Designing an antibody Fv against a bacterial nuclear transport factor 2 family protein

Target sequence: MISRKAGDRFAREWEASWNSHDIDRIIGHYAEDVVLVSPIAGELLGDPEVRGIEPVRQYFTKGLQAYPDLRFEVLDVLCGVDSIVLHYVNQNGTRASEFMQLDPEGKVVRMVAHYSDTERGV

Starting Fv: VH: EVQLVESGGGLVQPGGSLRLSCAASGFTISNRYIHWVRQAPGKGLEWVASIYPSSGSTSYADSVKGRFTISADTSKNTAYLQMNSLRAEDTAVYYCARSGRSGYYDAFFPGIGPFDYWGQGTLVTVSS VL: DIQMTQSPSSLSASVGDRVTITCRASQSIGKFLAWYQQKPGKAPKLLIYSATSLQSGVPSRFSGSRSGTDFTLTISSLQPEDFATYYCQQLLIFPLTFGQGTKVEIK

Folding the sequences together gives this model.
């Protein structure tokens, strides 16, 4: 069981690393064999799974370069046996939840992005 | 009703400067991208610059980088384009536009919303 | 930078014709594409967003579709008010590039 203290520490550092826009700080929390699952990766790369730390670094780097205003605020952290779910909002008010499977060293081995809805123009 | 009104266009000599304004009404510019798009006579649309006023984040086309500055004054609900070192190829109608909200989301690739409202445009002519 | 290649650059058509305009992205942009209509002397008007979604107030004869990096705007039965220039735009990353435009003219 991931403790609440450990989950909160992870969430705080995850938020800080992303909001620093420092790619090395961000990927330091991910395992070498990490798998990221994202609907947008499927549309952009032809495969919803991004496998391995170097492809994930490249994917995140593209996002940081594309969106210099990208910012996250963690709203809640849910802890499981060996995983967490981060519930957060970005700078545009878009909500997301991210399932993260952790290894014994606390590094992310699998990350699955979830989104609540699509927003239409207005 | 949502409106954008450009002003500040006119005739200017090469090397000169102009400041364009985009006055917004019917919405608050703070949490929306505001864009400048230009169209040379008889030509297509060219994106020029964007600002996200609440963060101050800006982006520029390579053709104007270092010469043009986009800015916003949220207290006046107005965006600006400061155009310096103007060249003949900058002659165009300049439109301001806002982004609607994106219809698709990813935490790491949120995208830019479609330009759902445009102003009427203001003509900038750079000629000797 | 992502280039948007639009074709044809112009076409002539009659009222009632089915018109198809294509736009190709130089790399994958997902669904981050919009279509605009511009009449002479006027600002562009948003028709389609997210590649396939019809903007509020736009007639249902307009539709958008996507196959990979190829995007299509279709007008199922051309009306007199549809004679205009049409532009696609990618909205994934800066610079937010437009296609060069397609002028739809009366035959």
């Amino acid at each position: 069981m991931i403790s609440r203290k450990a989950g909160d520490r992870f969430a705080r550092e995850w938020e800080a690393s992303w909001n620093s826009h420092d790619i090395d700080r961000i990927i330091g929390h991910y395992a070498e064999d990490v798998v990221l699952v994202s609907p947008i990766a499927g549309e952009l790369l032809g495969d919803p799974e991004v496998r391995g730390i170097e492809p994930v670094r490249q994917y995140f780097t593209k996002g940081l370069q594309a969106y210099p205003d990208l910012r996250f605020e963690v709203l809640d952290v849910l802890c499981g046996v060996d995983s967490i779910v981060l519930h957060y909002v970005n700078q545009n008010g878009t909500r997301a939840s991210e399932f993260m499977q952790l290894d014994p060293e606390g590094k992310v081995v699998r990350m699955v992005a979830h989104y609540s809805d699509t927003e239409r123009g207005v | 009703e949502v409106q954008l009104v450009e002003s500040g266009g006119g005739l200017v000599q090469p090397g000169g400067s102009l400041r364009l304004s985009c006055a917004a009404s019917g919405f608050t510019i703070s949490n929306r991208y505001i864009h400048w798009v230009r169209q040379a006579p008889g030509k297509g649309l060219e994106w020029v610059a964007s600002i996200y006023p609440s963060s101050g984040s800006t982006s520029y086309a390579d053709s104007v980088k270092g010469r043009f500055t986009i800015s916003a004054d949220t207290s006046k609900n107005t965006a600006y384009l400061q155009m310096n070192s103007l060249r003949a190829e900058d002659t165009a109608v300049y439109y301001c536009a806002r982004s609607g909200r994106s219809g698709y989301y990813d935490a790491f690739f949120p995208g830019i919303g479609p330009f759902d409202y445009w102003g009427q445009g203001t003509l900038v002519t750079v000629s000797s | 930078d992502i280039q948007m290649t639009q074709s044809p650059s112009s076409l002539s058509a009659s009222v009632g014709d089915r018109v198809t305009i294509t736009c190709r992205a130089s790399q994958s942009i997902g669904k981050f594409l919009a279509w605009y209509q511009q009449k002479p002397g006027k600002a562009p008007k948003l028709l389609i967003y997210s590649a396939t979604s019809l903007q509020s107030g736009v007639p249902s004869r307009f539709s958008g579709s996507r196959s990979g990096t190829d995007f299509t705007l279709t007008i199922s039965s051309l009306q007199p008010e549809d004679f205009a220039t049409y532009y696609c735009q990618q909205l994934l990353i800066f610079p937010l590039t437009f296609g060069q435009g397609t002028k739809v003219e009366i035959k």

The site combines a hydrophobic pocket (Trp18, Phe72, Tyr88), a helical face (Ile40, Glu43, Leu44, Tyr59, Lys62, Gly63, Ala66) and loops bearing Tyr67, Asp69, Asn92 and Tyr115. Target residues have no prefix, while binder residues take H: or L: for the heavy or light chain, numbered sequentially rather than by an antibody scheme. At the start, CDR-H3 puts H:Phe108 in the pocket and H:Phe109 on the helical face, CDR-H1 and CDR-H2 hydrogen-bond to Asp69 and Asn92, and the light chain meets Glu43 and Leu44. However plausible they look, all structures and outcomes here are computed, not measured.

1. The first step is H:Y104P, in CDR-H3, where the tyrosine only grazes Thr118 and Glu119. The change is expected to leave affinity about the same, and the starting design remains the running best. The proline lies loosely by Pro39 and Ile40. H:Ser57 gains a hydrogen bond to Asp69 while H:Asp106 loses its bond to Tyr115, and such trades may simply cancel.

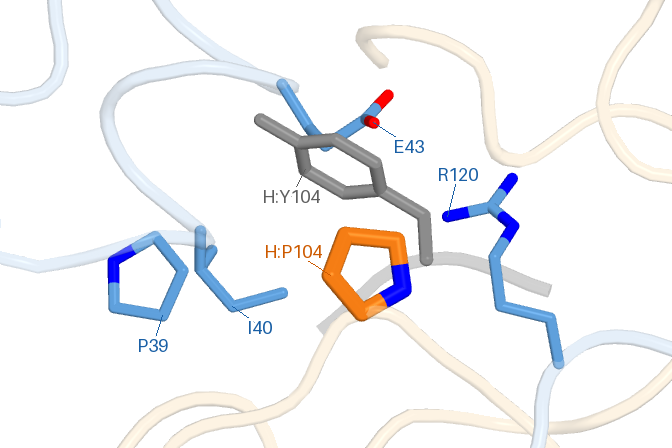
H:Y104P near Pro39, Ile40, Glu43 and Arg120, with the old binder laid onto the new pose, the old side chain gray, the new one orange and target residues blue. Only one of the repeated predictions is pictured each time, with dashes for its possible hydrogen bonds; only those that persist from model to model count as bonds in the text.

2. L:K31D reverses the charge of a CDR-L1 lysine in faint contact with Glu43. This is expected to hurt, and the lysine stays. The complex cannot be modelled reliably, so the new contacts are unknown. Repulsion is a reasonable guess, since the change sets one carboxylate near another.

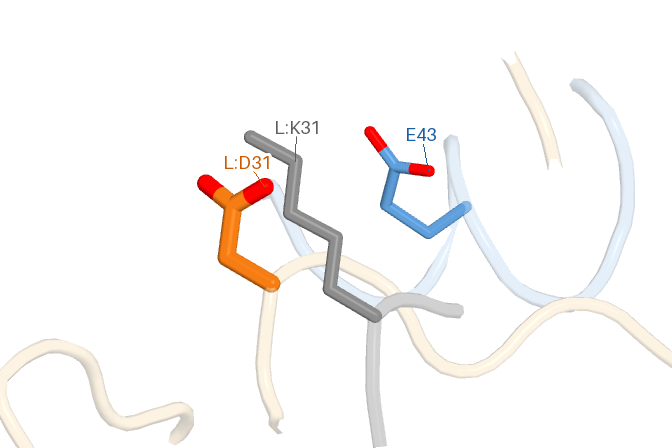
L:K31D beside Glu43.

3. H:R32W puts an indole in CDR-H1, in place of an arginine that has no lasting contact with the target. Little difference in affinity is expected, and the change is not kept. The tryptophan finds no steady partner either, which may be why it matters so little. Neighbouring H:Tyr33 picks up Asn92, while H:Phe109 and H:Pro110 give up some packing.

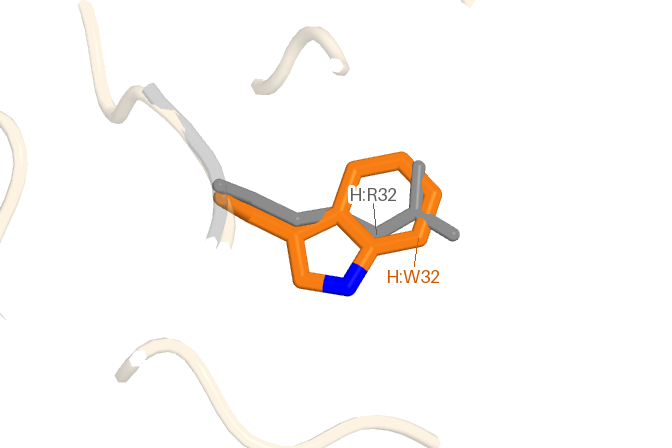
H:R32W, with the old binder laid onto the new pose and no target residue near enough to draw.

4. H:P110F replaces the CDR-H3 proline that rests against Tyr67 and Leu70. The change is expected to reduce affinity and is dropped. No dependable placement of the binder emerges. The phenyl ring may be too large here, or the loop may need the backbone restraint that proline supplies.

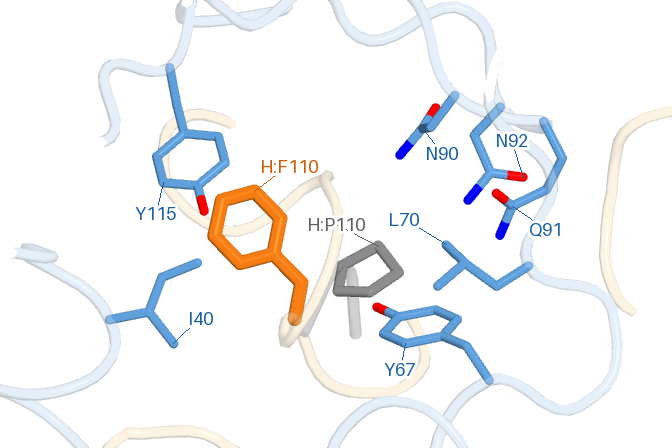
H:P110F among Ile40, Tyr67, Leu70, Asn90, Asn92 and Tyr115.

5. H:P110V tries a small branched side chain at the same contact with Tyr67 and Leu70. Valine is also expected to hurt, so proline remains. The pose is again uncertain. Because a hydrophobic residue close to proline's size does not substitute, bulk alone is a poor explanation, and both results suggest that proline shapes the loop just after H:Phe108 and H:Phe109.

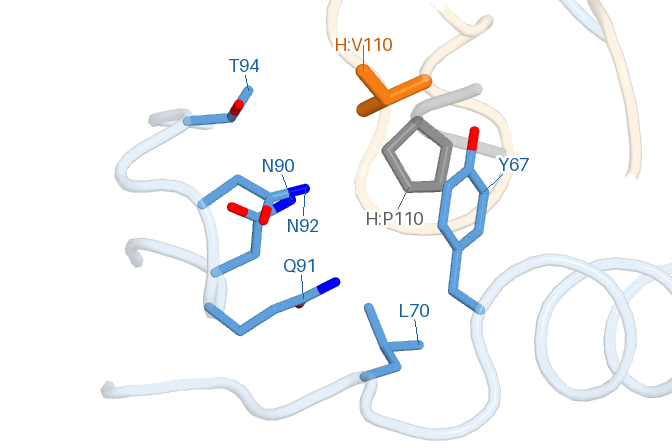
H:P110V with Tyr67, Leu70, Asn90, Gln91, Asn92 and Thr94.

6. H:Y105R exchanges a CDR-H3 tyrosine that merely brushes Tyr115 and Thr118. It is expected to enhance affinity, and this design becomes the running best. The pose shifts, and the arginine lies against Thr94, hydrogen-bonding to it and to the Asn92 backbone. H:Tyr33, H:Tyr52 and H:Ser55 also gain contacts with Asn92, although CDR-H3 gives up contacts with Ser38, Tyr67 and Leu70. A long, flexible hydrogen-bond donor probably suits this polar edge better than a loosely held ring, and part of the benefit may come from the shift itself.

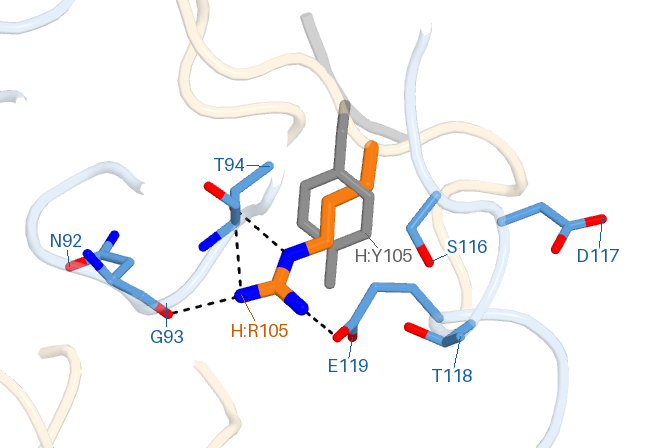
H:Y105R with Asn92, Gly93, Thr94 and the stretch from Ser116 to Glu119.

7. H:F109Y adds a hydroxyl to the CDR-H3 ring seated among Ile40, Leu44, Tyr59, Lys62, Gly63 and Ala66. The addition is expected to reduce affinity and is not carried forward. Tyrosine keeps most of the packing and bonds to the backbones of Tyr59 and Gly63, but the heavy chain loses hydrogen bonds to Asp69, Asn90 and Asn92. The new bonds may not repay those losses and the cost of stripping water from the hydroxyl.

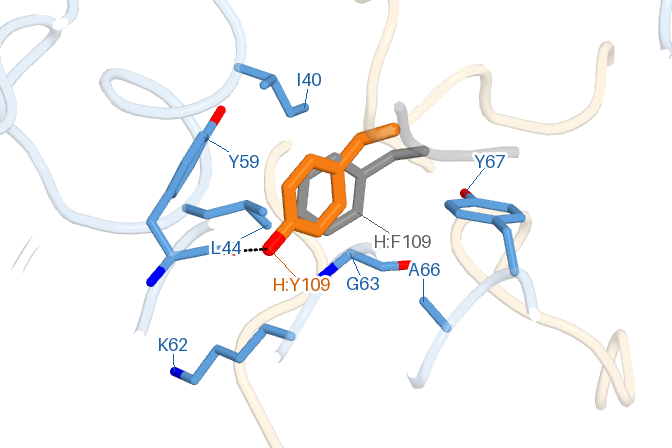
H:F109Y amid Ile40, Leu44, Tyr59, Lys62, Gly63, Ala66 and Tyr67.

8. H:R32Y returns to the CDR-H1 arginine, which in the running best skims Gly121 and Val122. This step is expected to hurt, and arginine is retained. The modelled pose is too uncertain to explain why. Tryptophan is neutral here in the starting design, so aromatic character alone is an unlikely cause; the arginine may matter more now that it lies near the target's C-terminus.

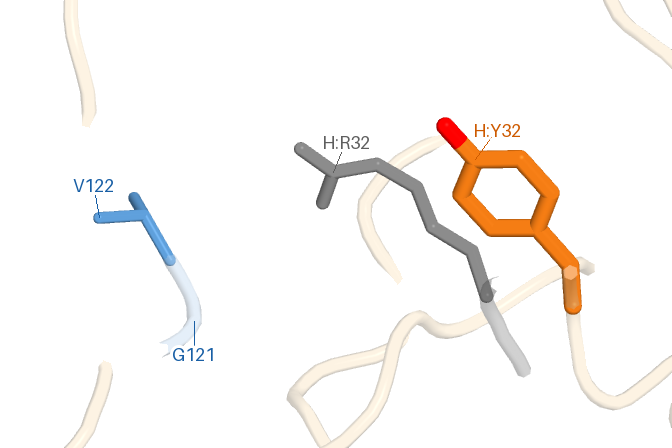
H:R32Y next to Gly121 and Val122.

9. H:G111L gives a side chain to a CDR-H3 glycine that at this stage makes no consistent target contact. Leucine is expected to help and joins H:Y105R in the running best. It settles against Ile40, which L:Phe32 releases. H:Tyr104 also engages Glu43, and H:Phe108 reaches Tyr88. The likely gain is hydrophobic cover for Ile40, perhaps with better seating of the whole loop.

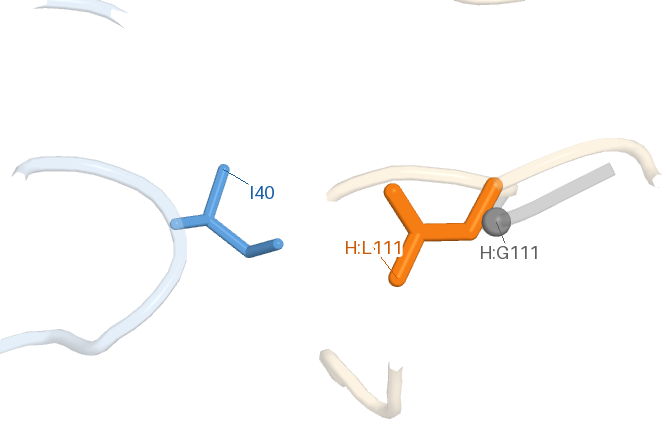
H:G111L alongside Ile40.

10. L:F32L swaps the CDR-L1 ring lying on Leu44 for a smaller aliphatic group. The swap is expected to reduce affinity, so the running best stands. Leucine still meets Leu44, but packing is lost between H:Ala107 and Phe72, H:Phe108 and Tyr88, and L:Ile93 and Lys62. This suggests that the ring supports the neighbouring loops as well as touching the target.

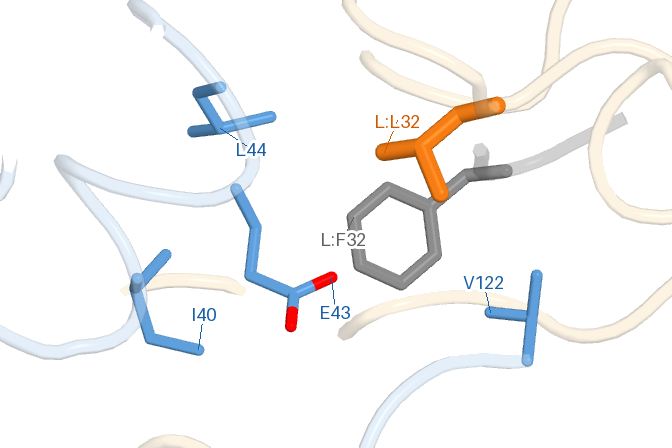
L:F32L with Ile40, Glu43, Leu44 and Val122.

11. H:F108S puts a small polar residue where the CDR-H3 phenylalanine nestles against Trp14, Trp18, Phe72 and Tyr88. A large reduction in affinity is expected, and the change is discarded. Serine makes only glancing contact with Gly63, Tyr67, Leu70 and Phe72. The light chain gains polar contacts with Lys62 and Glu43, but these apparently cannot make up for leaving an aromatic pocket unfilled.

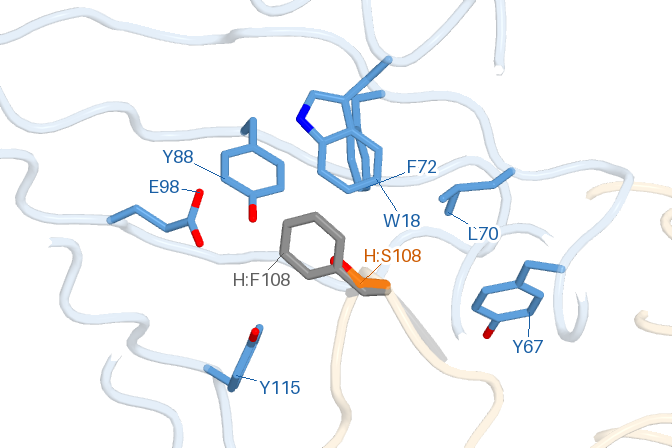
H:F108S with Trp18, Tyr67, Leu70, Phe72, Tyr88, Glu98 and Tyr115.

12. H:F109L places leucine at the CDR-H3 position that spans the helical face from Ile40 and Leu44 to Ala66. It is expected to hurt, and phenylalanine stays. Leucine only just reaches Ile40, Leu44, Gly63 and Tyr67, and adjacent H:Phe108 trades Phe72 and Tyr88 for Tyr59. Taken with step 7, this points to a surface that prefers a broad, flat ring with no polar tip.

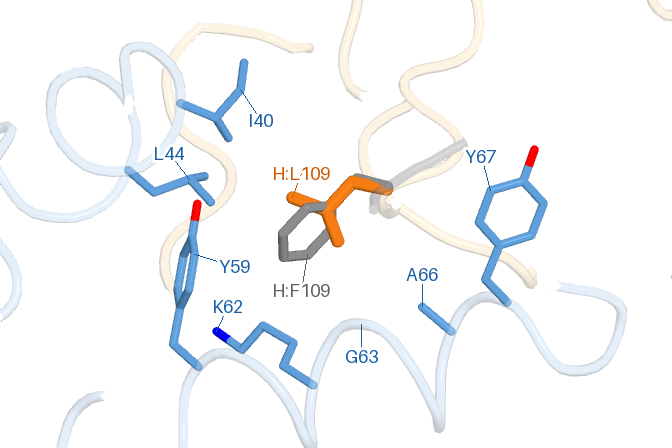
H:F109L with Ile40, Leu44, Tyr59, Lys62, Gly63, Ala66 and Tyr67.

13. H:S55L alters a CDR-H2 serine that sits against Gln91 and hydrogen-bonds to Asn92. This change is expected to reduce affinity sharply and is left behind. Leucine touches both residues but cannot form the side-chain hydrogen bond, and H:Phe108 loses Tyr88. Covering polar amides with a larger group that offers them no partner probably accounts for much of the penalty.

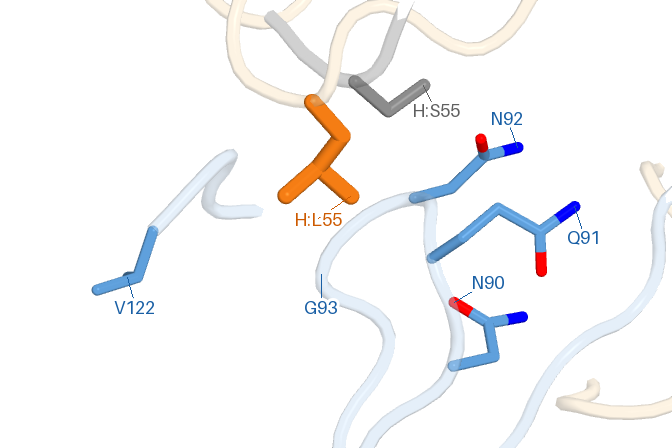
H:S55L by Asn90, Gln91, Asn92, Gly93 and Val122.

14. L:I93M replaces a branched CDR-L3 residue in contact with Lys62 and Ala66. Methionine is expected to enhance affinity and enters the running best. It keeps only the Ala66 contact, while L:Gln27 now hydrogen-bonds to Lys62 and H:Arg101 lies against Glu119. The flexible, unbranched chain may leave Lys62 freer to find a polar partner, though methionine's own contacts do not explain the gain.

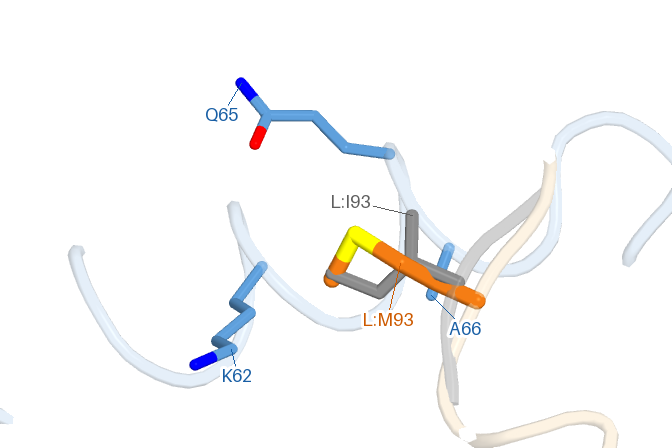
L:I93M near Lys62, Gln65 and Ala66.

15. H:T58R lengthens and charges a CDR-H2 residue whose backbone hydrogen-bonds to Asp69. It is expected neither to help nor to hurt appreciably, so threonine is kept. Arginine has only slight contact with Asp69 and forms no salt bridge, despite the opposite charges. A new bond from the H:Ala107 backbone to Tyr115 may offset the one lost.

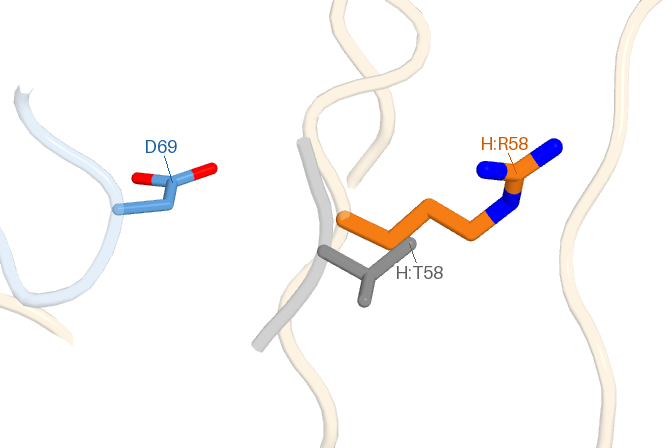
H:T58R beside Asp69.

16. H:R98G removes the side chain from an arginine at the base of CDR-H3, in marginal contact with Val122. The removal is expected to hurt and is not adopted. Glycine has no steady contact, H:Arg101 loses its packing with Glu119, and H:Phe108 exchanges Tyr88 for Met111. With other contacts gained, the interface gives no clear explanation, but glycine may loosen the base of the loop.

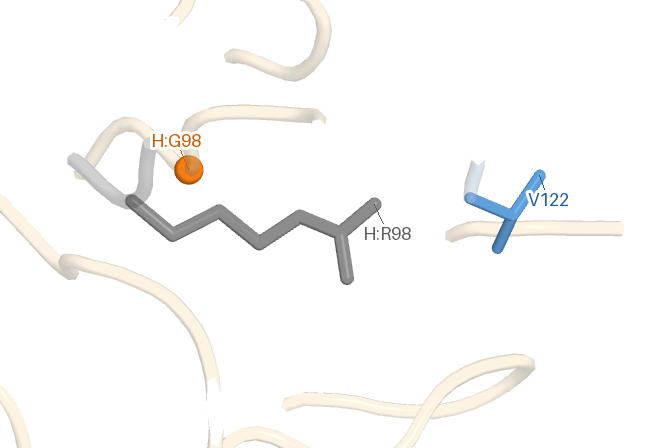
H:R98G near Val122.

17. L:G30R introduces a long cationic side chain at a CDR-L1 glycine that lightly touches Glu43 and Leu44. It is expected to hurt severely, and the running best is unchanged. No trustworthy pose is available to show why. Although the charge would seem to suit Glu43, there may be no room for the side chain, or the loop may need a backbone shape that glycine adopts easily.

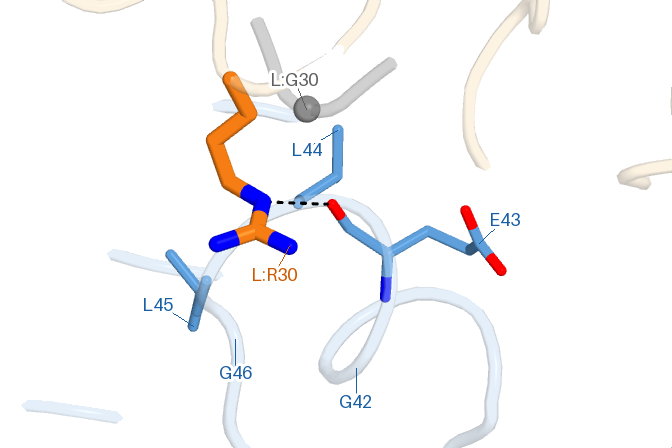
L:G30R with Gly42, Glu43, Leu44, Leu45 and Gly46.

The best design overall carries H:Y105R/H:G111L/L:I93M. Its predicted binding is far better than that of the starting Fv, with moderate confidence in the modelled interface.

Final Fv: VH: EVQLVESGGGLVQPGGSLRLSCAASGFTISNRYIHWVRQAPGKGLEWVASIYPSSGSTSYADSVKGRFTISADTSKNTAYLQMNSLRAEDTAVYYCARSGRSGYRDAFFPLIGPFDYWGQGTLVTVSS VL: DIQMTQSPSSLSASVGDRVTITCRASQSIGKFLAWYQQKPGKAPKLLIYSATSLQSGVPSRFSGSRSGTDFTLTISSLQPEDFATYYCQQLLMFPLTFGQGTKVEIK

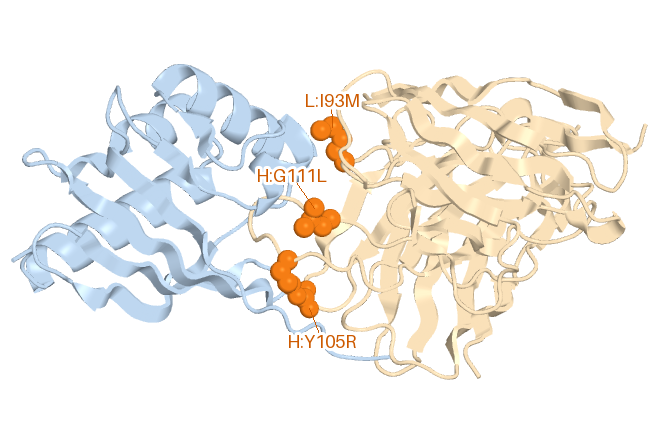
The whole final complex, with the target pale blue, the binder pale orange and the side chains that differ from the start as orange spheres.

The predictions favor a binder built around two CDR-H3 phenylalanines: H:Phe108 in the pocket of Trp18, Phe72 and Tyr88, and H:Phe109 across the helical face. They favor proline at H:110, probably for loop shape, and a hydrophobic leucine at H:111 to cover Ile40. Arginine is preferred to tyrosine at H:105, although its partners vary: in the final model it lies against Tyr115 and Glu119 rather than Asn92 and Thr94.

Around this core, the favored design meets polar loops with hydroxyl groups, H:Tyr33 and H:Ser55 at Asn92 and H:Ser57 at Asp69. Its light chain covers Leu44 with L:Phe32 and L:Leu92, rests a flexible L:Met93 on Ala66, and keeps positive charge near Glu43 through L:Lys31 and the salt bridge from framework L:Arg66.

The predictions weigh most heavily against a small polar residue at H:108, a bulky hydrophobic one at H:55 and a long charged one at L:30. They also disfavor adding a hydroxyl or removing the ring at H:109, replacing H:Pro110, shrinking L:Phe32 and placing an acid at L:31. Even residues with little target contact, such as H:Arg98 and L:Gly30, call for care, since they may hold the binding loops in shape.